# Shaping a minibinder for a nematode SCP domain

The target is an SCP domain-containing protein from Trichostrongylidae.

Target sequence: MSSLATVAILTLLSTSGHASMCPDTNGMSDEVRQTFVNKHNTYRTLVAKGEAKNAKEIGGYAPKAARMLKVKYDCAIEENTMNFAKKCVFAHNSYSDRNNWGQNLYMTSILKQNKTVAAAESVDLWFDELQQNGVPYDNVMTMEVFNRGVGHYTQVVWQWSNKIGCAVEWCSDMTFVACEYDSAGNYMGMPIYEVGNPCTNNEDCKCTNCVCSRDEALCIAP

Starting minibinder: EIIRLSRNTYLIRAPNYSEFFRLFRELLRRLGVDIRNKIRLESSDDGDDDDDDVQVVVTFELK

Predicted starting complex, target first:
Amino acid sequence: MSSLATVAILTLLSTSGHASMCPDTNGMSDEVRQTFVNKHNTYRTLVAKGEAKNAKEIGGYAPKAARMLKVKYDCAIEENTMNFAKKCVFAHNSYSDRNNWGQNLYMTSILKQNKTVAAAESVDLWFDELQQNGVPYDNVMTMEVFNRGVGHYTQVVWQWSNKIGCAVEWCSDMTFVACEYDSAGNYMGMPIYEVGNPCTNNEDCKCTNCVCSRDEALCIAP
Amino acid sequence: EIIRLSRNTYLIRAPNYSEFFRLFRELLRRLGVDIRNKIRLESSDDGDDDDDDVQVVVTFELK
């Protein structure tokens, strides 16, 4: 009994990850990870509720989202992202090197910036492209839309990008942030997210075993 | 190509990252930006292929 209980306790501790969101720190704390997740979901909620201001040139607000998926943190994606970020090169690597996951990059010339601050600033700046540069109301990604300089915003709120993993790396010449997204966003010809009133019941999410979070205006996938 | 998006924000479009860094250095030179300025760069892929032009949003803090 005691040896079986000991094995069960060790197994739970090794598989839980509750003392840490991921089995490996990779220079990431749970505070930093949670900052990335919370910022993405806060902005996805803001858009879904129709409360995100568009650029002055377009006017009004980004359209409401019918079934915006809530983002979850993924440790395998984080591992890939950190391996990339440690190279300290501000340039996208190939899709094949990141399992066809999408990627947003940020750097600041502030060296060794507090990693929670860097996480929050990166997502804020990515999202701010909506208000600065604008997205037409039809909400469809095209090369013309991408060329407005909104590709970070569209990746942050891409409906089907519901898993993320991120890294903050102190490089010799910058503080470097990367996030990777499964599924990748920004496919030409696709909506950024489906326009419509947010879910009120689970069936509105139109995905297998999804739960509607009314307060967040998000659909939670299993 | 370098496009001014706002008072402190620029879009740089280039055929590859080598040309991006050349244009970025030129932008820094034109603006007289030094190490005391906070500089932020953002880059995102489109979703369709790896050979698309590089597009980077550059933001400067005006302090």

All structures and outcomes here are computed predictions, untested by experiment.

## The binder's third strand and its surroundings

Trial 1 changes the binder's Asn37 to Thr in a loop, and Leu41 to Met and Asp45 to Glu in its third strand. The predicted grip on the target loosens. Neither version has a reliable pose, so contacts cannot explain why. The starting design remains the incumbent, the best design so far.

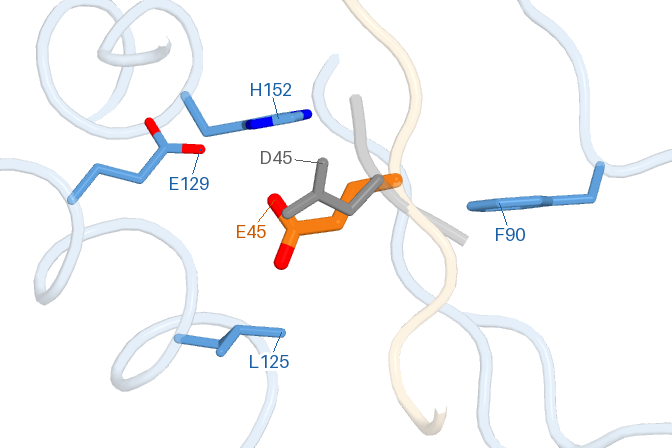
Asp45 to Glu, with the old binder laid onto the new pose, showing the old side chain in gray, the new in orange, and target Phe90, Leu125, Glu129 and His152 in blue. Dashes in these pictures mark polar contacts in a single prediction; only those that persist from model to model count as bonds in the text.

Trial 2 swaps Ser44 to Ala in the same strand and Asp50 to Leu in the following loop. The binder is expected to lose affinity relative to the incumbent. Both swaps trade polar groups for hydrocarbon, and no definite binding position emerges.

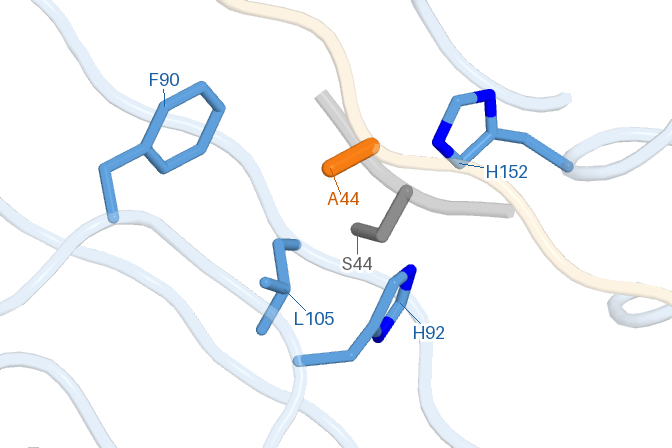
Ser44 to Ala near target Phe90, His92, Leu105 and His152, with the old binder overlaid on the new pose.

Trial 3 modifies the binder through Tyr17 to His in the first helix and Asp48 to Gln in a loop, and modelled affinity falls. Its placement is too uncertain to suggest a cause.

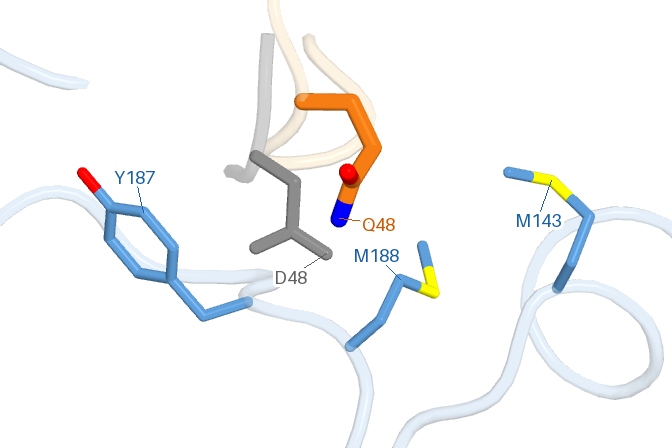
Asp48 to Gln, with target Met143, Tyr187 and Met188.

Trial 4 pairs Phe20 to Tyr in the binder's helix with Glu42 to Lys in its third strand. The computed grip weakens. Adding a hydroxyl and reversing a charge leave the pose unresolved.

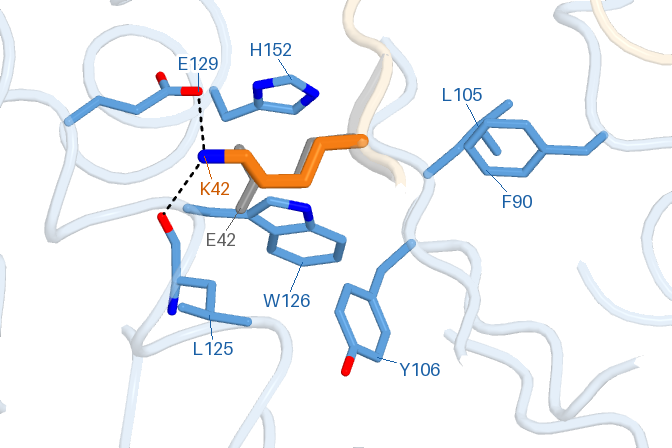
Glu42 to Lys, with target Tyr106, Leu125, Trp126, Glu129 and His152.

Trial 5 changes consecutive strand residues: Arg40 to Thr, Leu41 to Phe and Glu42 to Asp. After these swaps, the binder shows a predicted loss in affinity. Again, there are no dependable contacts to interpret.

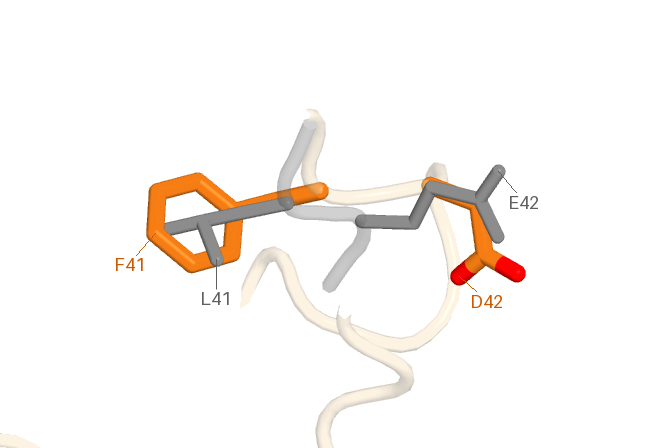
Glu42 to Asp and Leu41 to Phe, with the old binder laid onto the new pose.

Trial 6 brings Glu42 to Met and Asp45 to Glu in the strand, with Asp46 to Val just beyond it. Predicted affinity rises sharply. The binder now adopts a well-defined pose, its third strand pairing backbone to backbone with a target strand at Met107.

Binder Met42 nestles among target Tyr106, Leu125, Trp126, Glu129 and His152. A flexible, nonpolar side chain plausibly suits this largely aromatic and greasy patch, where an acid would also face the like charge of Glu129. Binder Glu45 forms a salt bridge with target Arg98 and hydrogen-bonds to Tyr95 and the backbone of Gln103, while binder Val46 rests against target Phe146 and Met188.

No single swap can take the credit, and Glu45 was not enough in trial 1's combination. All three carry forward in the new incumbent.

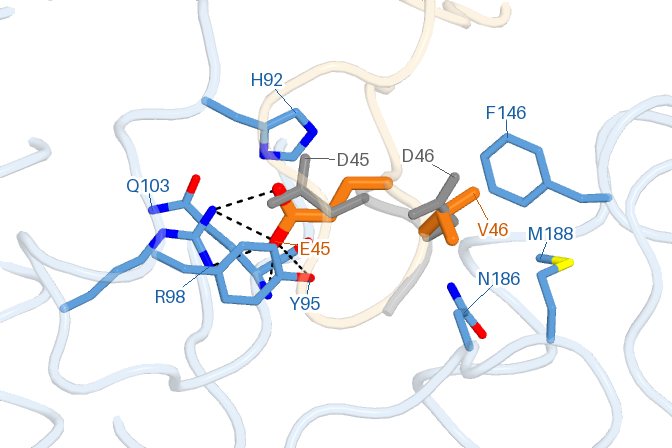
Asp45 to Glu and Asp46 to Val, with target Tyr95, Arg98, Gln103, Phe146 and Met188.

Trial 7 makes Tyr17 to Arg in the helix, and Leu41 to Ile and Glu45 to Asp in the strand. The modelled grip loosens greatly, and the pose becomes uncertain again. In the incumbent, Tyr17 lies against target Ala91 and bonds to the backbone of His92, while binder Leu41 touches target Phe90 and Met107. Asp45 keeps its charge but is one carbon shorter, so it may struggle to reach target Arg98. Any of the three swaps could be responsible.

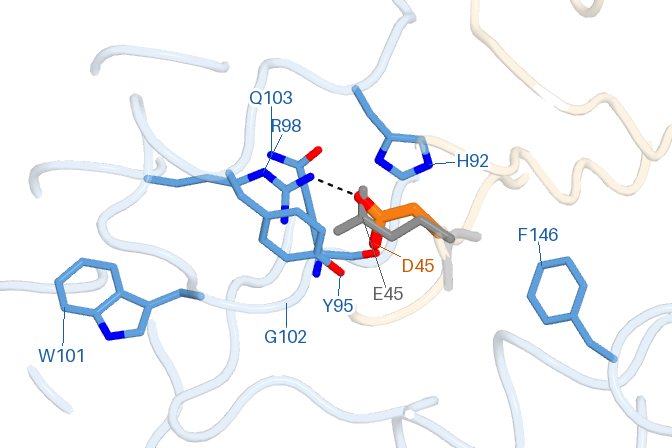
Glu45 to Asp, with target His92, Tyr95, Arg98 and Gln103.

## Across the binder's strands

Trial 8 combines Arg36 to Gly in a loop with Thr59 to Ile in the fourth strand. The binder is predicted to gain affinity over the incumbent. Position 36 makes no lasting target contact in either form. Thr59 makes none either, but Ile59 reaches target Leu125, and binder Ser44 picks up a contact with target Phe146. Isoleucine may extend the hydrophobic cluster around binder Met42, although an indirect contribution from the flexible glycine is possible. Both swaps are kept.

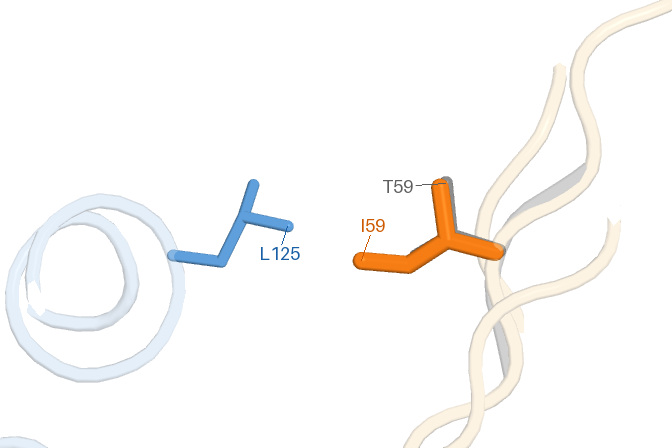
Thr59 to Ile beside target Leu125.

Trial 9 alters Arg13 to Lys in the second strand and Met42 to Arg in the third. Computed affinity falls steeply, and the binder no longer docks reliably. Arg13 had touched target Asn147 and bonded to its backbone. The likelier culprit is Arg42, which puts a bulky charged group where methionine fitted among the target's rings. Even with target Glu129 nearby, burying that charge may be costly, though the swaps are not tested separately.

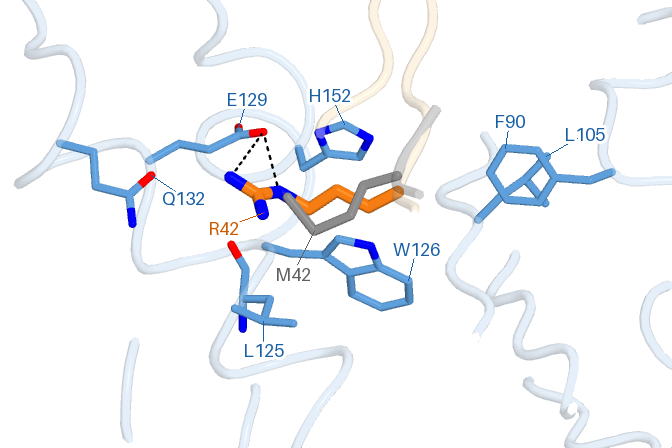
Met42 to Arg, with target Leu125, Trp126, Glu129 and His152.

Trial 10 swaps Ile39 to Tyr and Ser43 to Leu in the third strand, and Val46 to Ser in the loop. The predicted grip becomes much looser. Tyr39 keeps the backbone bonds to target Ser109 and adds packing against it and Met107. Binder Leu43 reaches target Ala91 but lacks the hydroxyl that bonded to His92. Binder Ser46 still touches target Phe146, yet gives up Met143 and Met188. Elsewhere, binder Phe21 leaves target Phe90, and the loop's contacts shift. The added bulk apparently cannot make up for the lost hydrogen bonding and nonpolar contact.

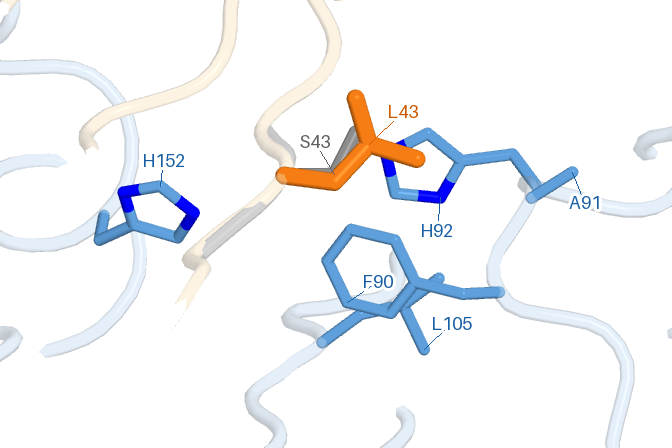
Ser43 to Leu, with target Phe90, Ala91, His92, Leu105 and His152.

## Side chains along the strand pairing

Trial 11 makes a single swap in the third strand, Ser44 to Gln. Afterwards, the binder shows a computed gain in affinity. Serine already sat against target Phe146, Gly151 and His152, but hydrogen-bonded only through its backbone. Glutamine's side chain bonds to the target backbone at Phe146 and Gly151 and also touches Gly149. Its longer reach probably lets it satisfy groups that serine could not.

The neighbours adjust too: binder Glu45 gains a hydrogen bond to target His92, while binder Ser43 loses its backbone pairing with target Leu105. Gln44 joins the incumbent.

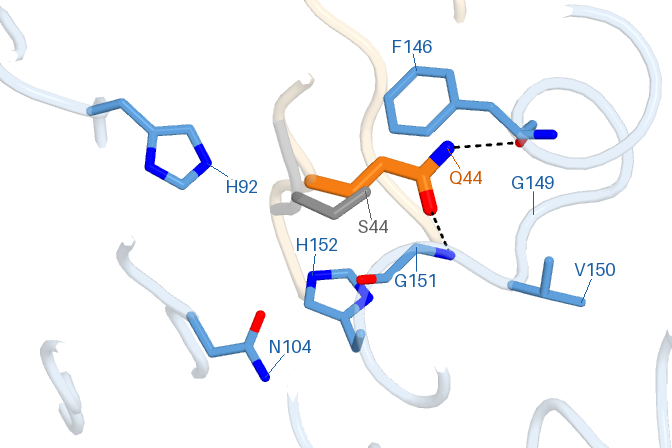
Ser44 to Gln, with target Phe146, Gly149, Gly151 and His152.

Trial 12 introduces Arg13 to Gln in the second strand and Lys38 to Asn in the loop before the third. Modelled affinity holds about steady. Arg13 now only grazes target Asn147, whereas Gln13 hydrogen-bonds to it. Binder position 38 trades a salt bridge with target Glu121 for a hydrogen bond to Thr108, staying against Ile110. These polar exchanges may roughly cancel, and neither swap is kept.

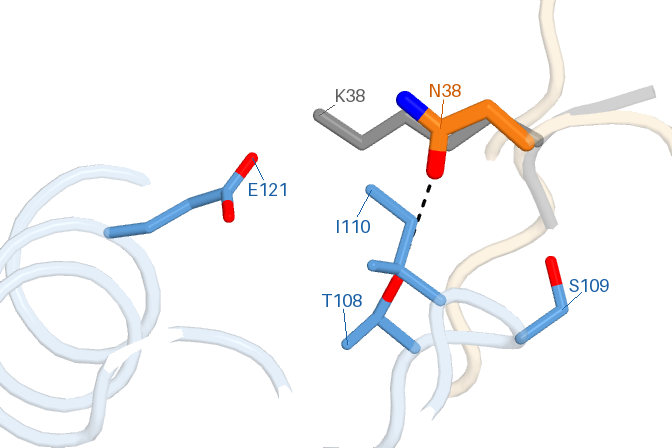
Lys38 to Asn, with target Thr108, Ser109, Ile110 and Glu121.

Trial 13 changes the third strand's Arg40 to Ala. The predicted grip neither tightens nor loosens appreciably. Alanine still touches target Tyr106, but loses Thr108, Leu125 and the salt bridge to Glu121. Binder Ile59, whose contact with target Leu125 comes and goes, picks it up here. The bridge seems to be worth little, as often happens when water competes for both charges. The incumbent retains Arg40.

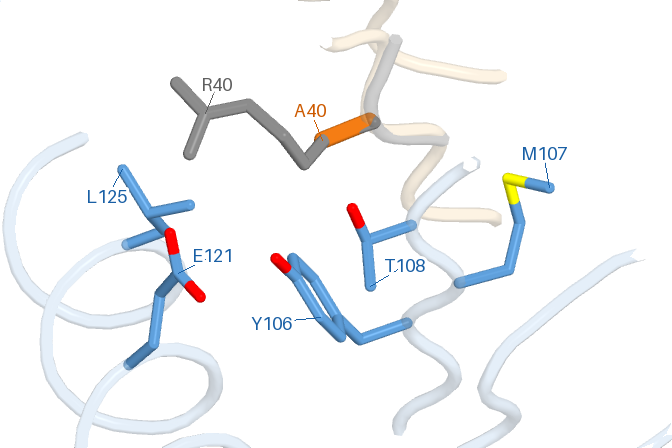
Arg40 to Ala, with target Tyr106, Thr108, Glu121 and Leu125.

Trial 14 couples Lys38 to Asn with Val57 to Ile in the fourth strand. The binder is expected to gain affinity over the incumbent. Asn38 again exchanges target Glu121 for Thr108. Binder Val57 only brushed target Glu129, Gly149 and His152, while the larger isoleucine settles against Gly149. Glycine has no side chain, so it may leave room for the extra carbon. Comparison with trial 12 points toward Ile57, but that trial also changed position 13, so the credit remains uncertain. Both swaps carry forward.

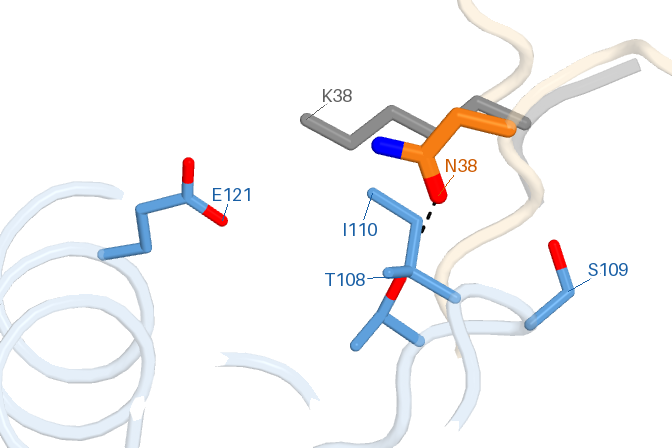
Lys38 to Asn beside target Thr108, Ser109, Ile110 and Glu121.

Trial 15 modifies only the end of the third strand, with Glu45 to Asn, and predicted affinity falls. Asparagine keeps a contact with target His92, but the salt bridge to Arg98 disappears, as do the hydrogen bonds to His92, Tyr95, Gln103 and Asn186. Binder Ser43 and Gln44 find new hydrogen bonds, apparently too little to compensate. Unlike the bridge in trial 13, this one belongs to a wider polar network, which probably needs both glutamate's charge and its length. Glu45 stays.

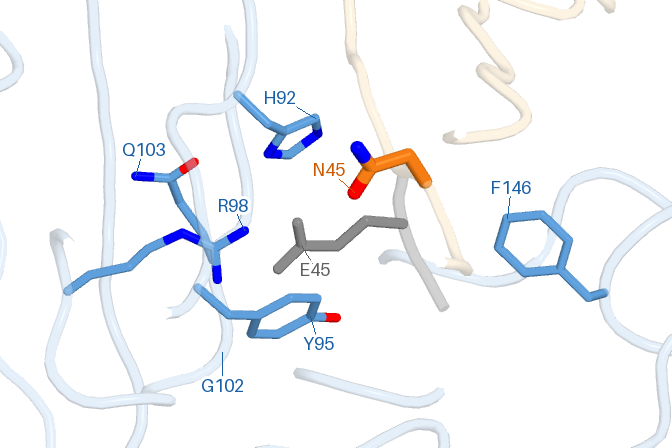
Glu45 to Asn, with target His92, Tyr95, Arg98 and Gln103.

Trial 16 swaps Arg40 to Leu and Gln44 to Asn in the strand, and Asp52 to Asn in the loop. The computed grip loosens. Leu40 keeps target Tyr106 and Thr108 but loses Glu121 and Leu125, and binder Asn52 merely skims target Met143. Binder Asn44 bonds to target Gly151 and His152 but no longer to the backbone of Phe146. Since position 40 tolerated alanine, the shorter amide at 44 is a reasonable suspect, though an unproven one. The incumbent stands.

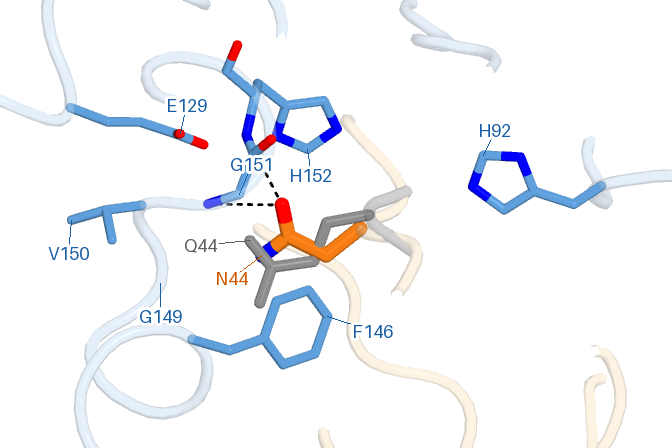
Gln44 to Asn, with target His92, Phe146, Gly151 and His152.

## The whole interface

The best design comes from trial 14, with a confidently modelled interface and far better predicted binding than the start. It carries Arg36 to Gly, Lys38 to Asn, Glu42 to Met, Ser44 to Gln, Asp45 to Glu, Asp46 to Val, Val57 to Ile and Thr59 to Ile.

Final sequence: EIIRLSRNTYLIRAPNYSEFFRLFRELLRRLGVDIGNNIRLMSQEVGDDDDDDVQVIVIFELK

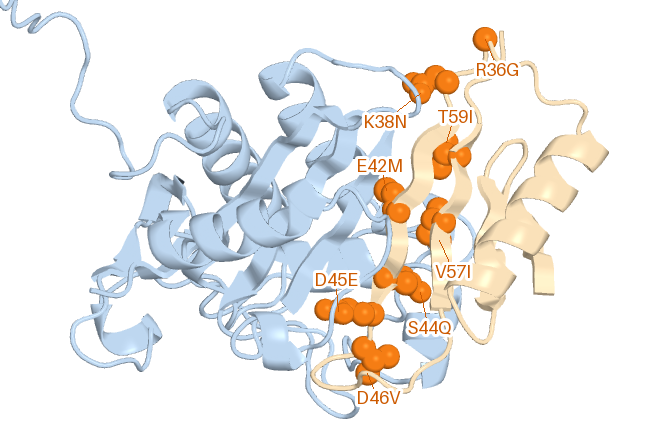
The final complex, with the target in pale blue, the binder in pale orange and side chains that differ from the start as orange spheres.

The predictions favor a binder strand that pairs with the target backbone at Met107 and Ser109, with binder positions 42 to 46 carrying the interface. Single swaps give the clearest support to a long amide at 44, reaching the target backbone at Phe146 and Gly151, and to glutamate at 45, engaging target Arg98, Tyr95 and His92.

Combined swaps suggest that the binder also wants a flexible nonpolar side chain at 42, a small hydroxyl at 43, a compact hydrophobic residue at 46, and isoleucines at 57 and 59. Salt bridges from 38 or 40 to target Glu121 each look dispensable. The predictions argue against shortening the side chain at 44 or 45 and, more tentatively, against charge at 42, bulk at 43 or a polar residue at 46.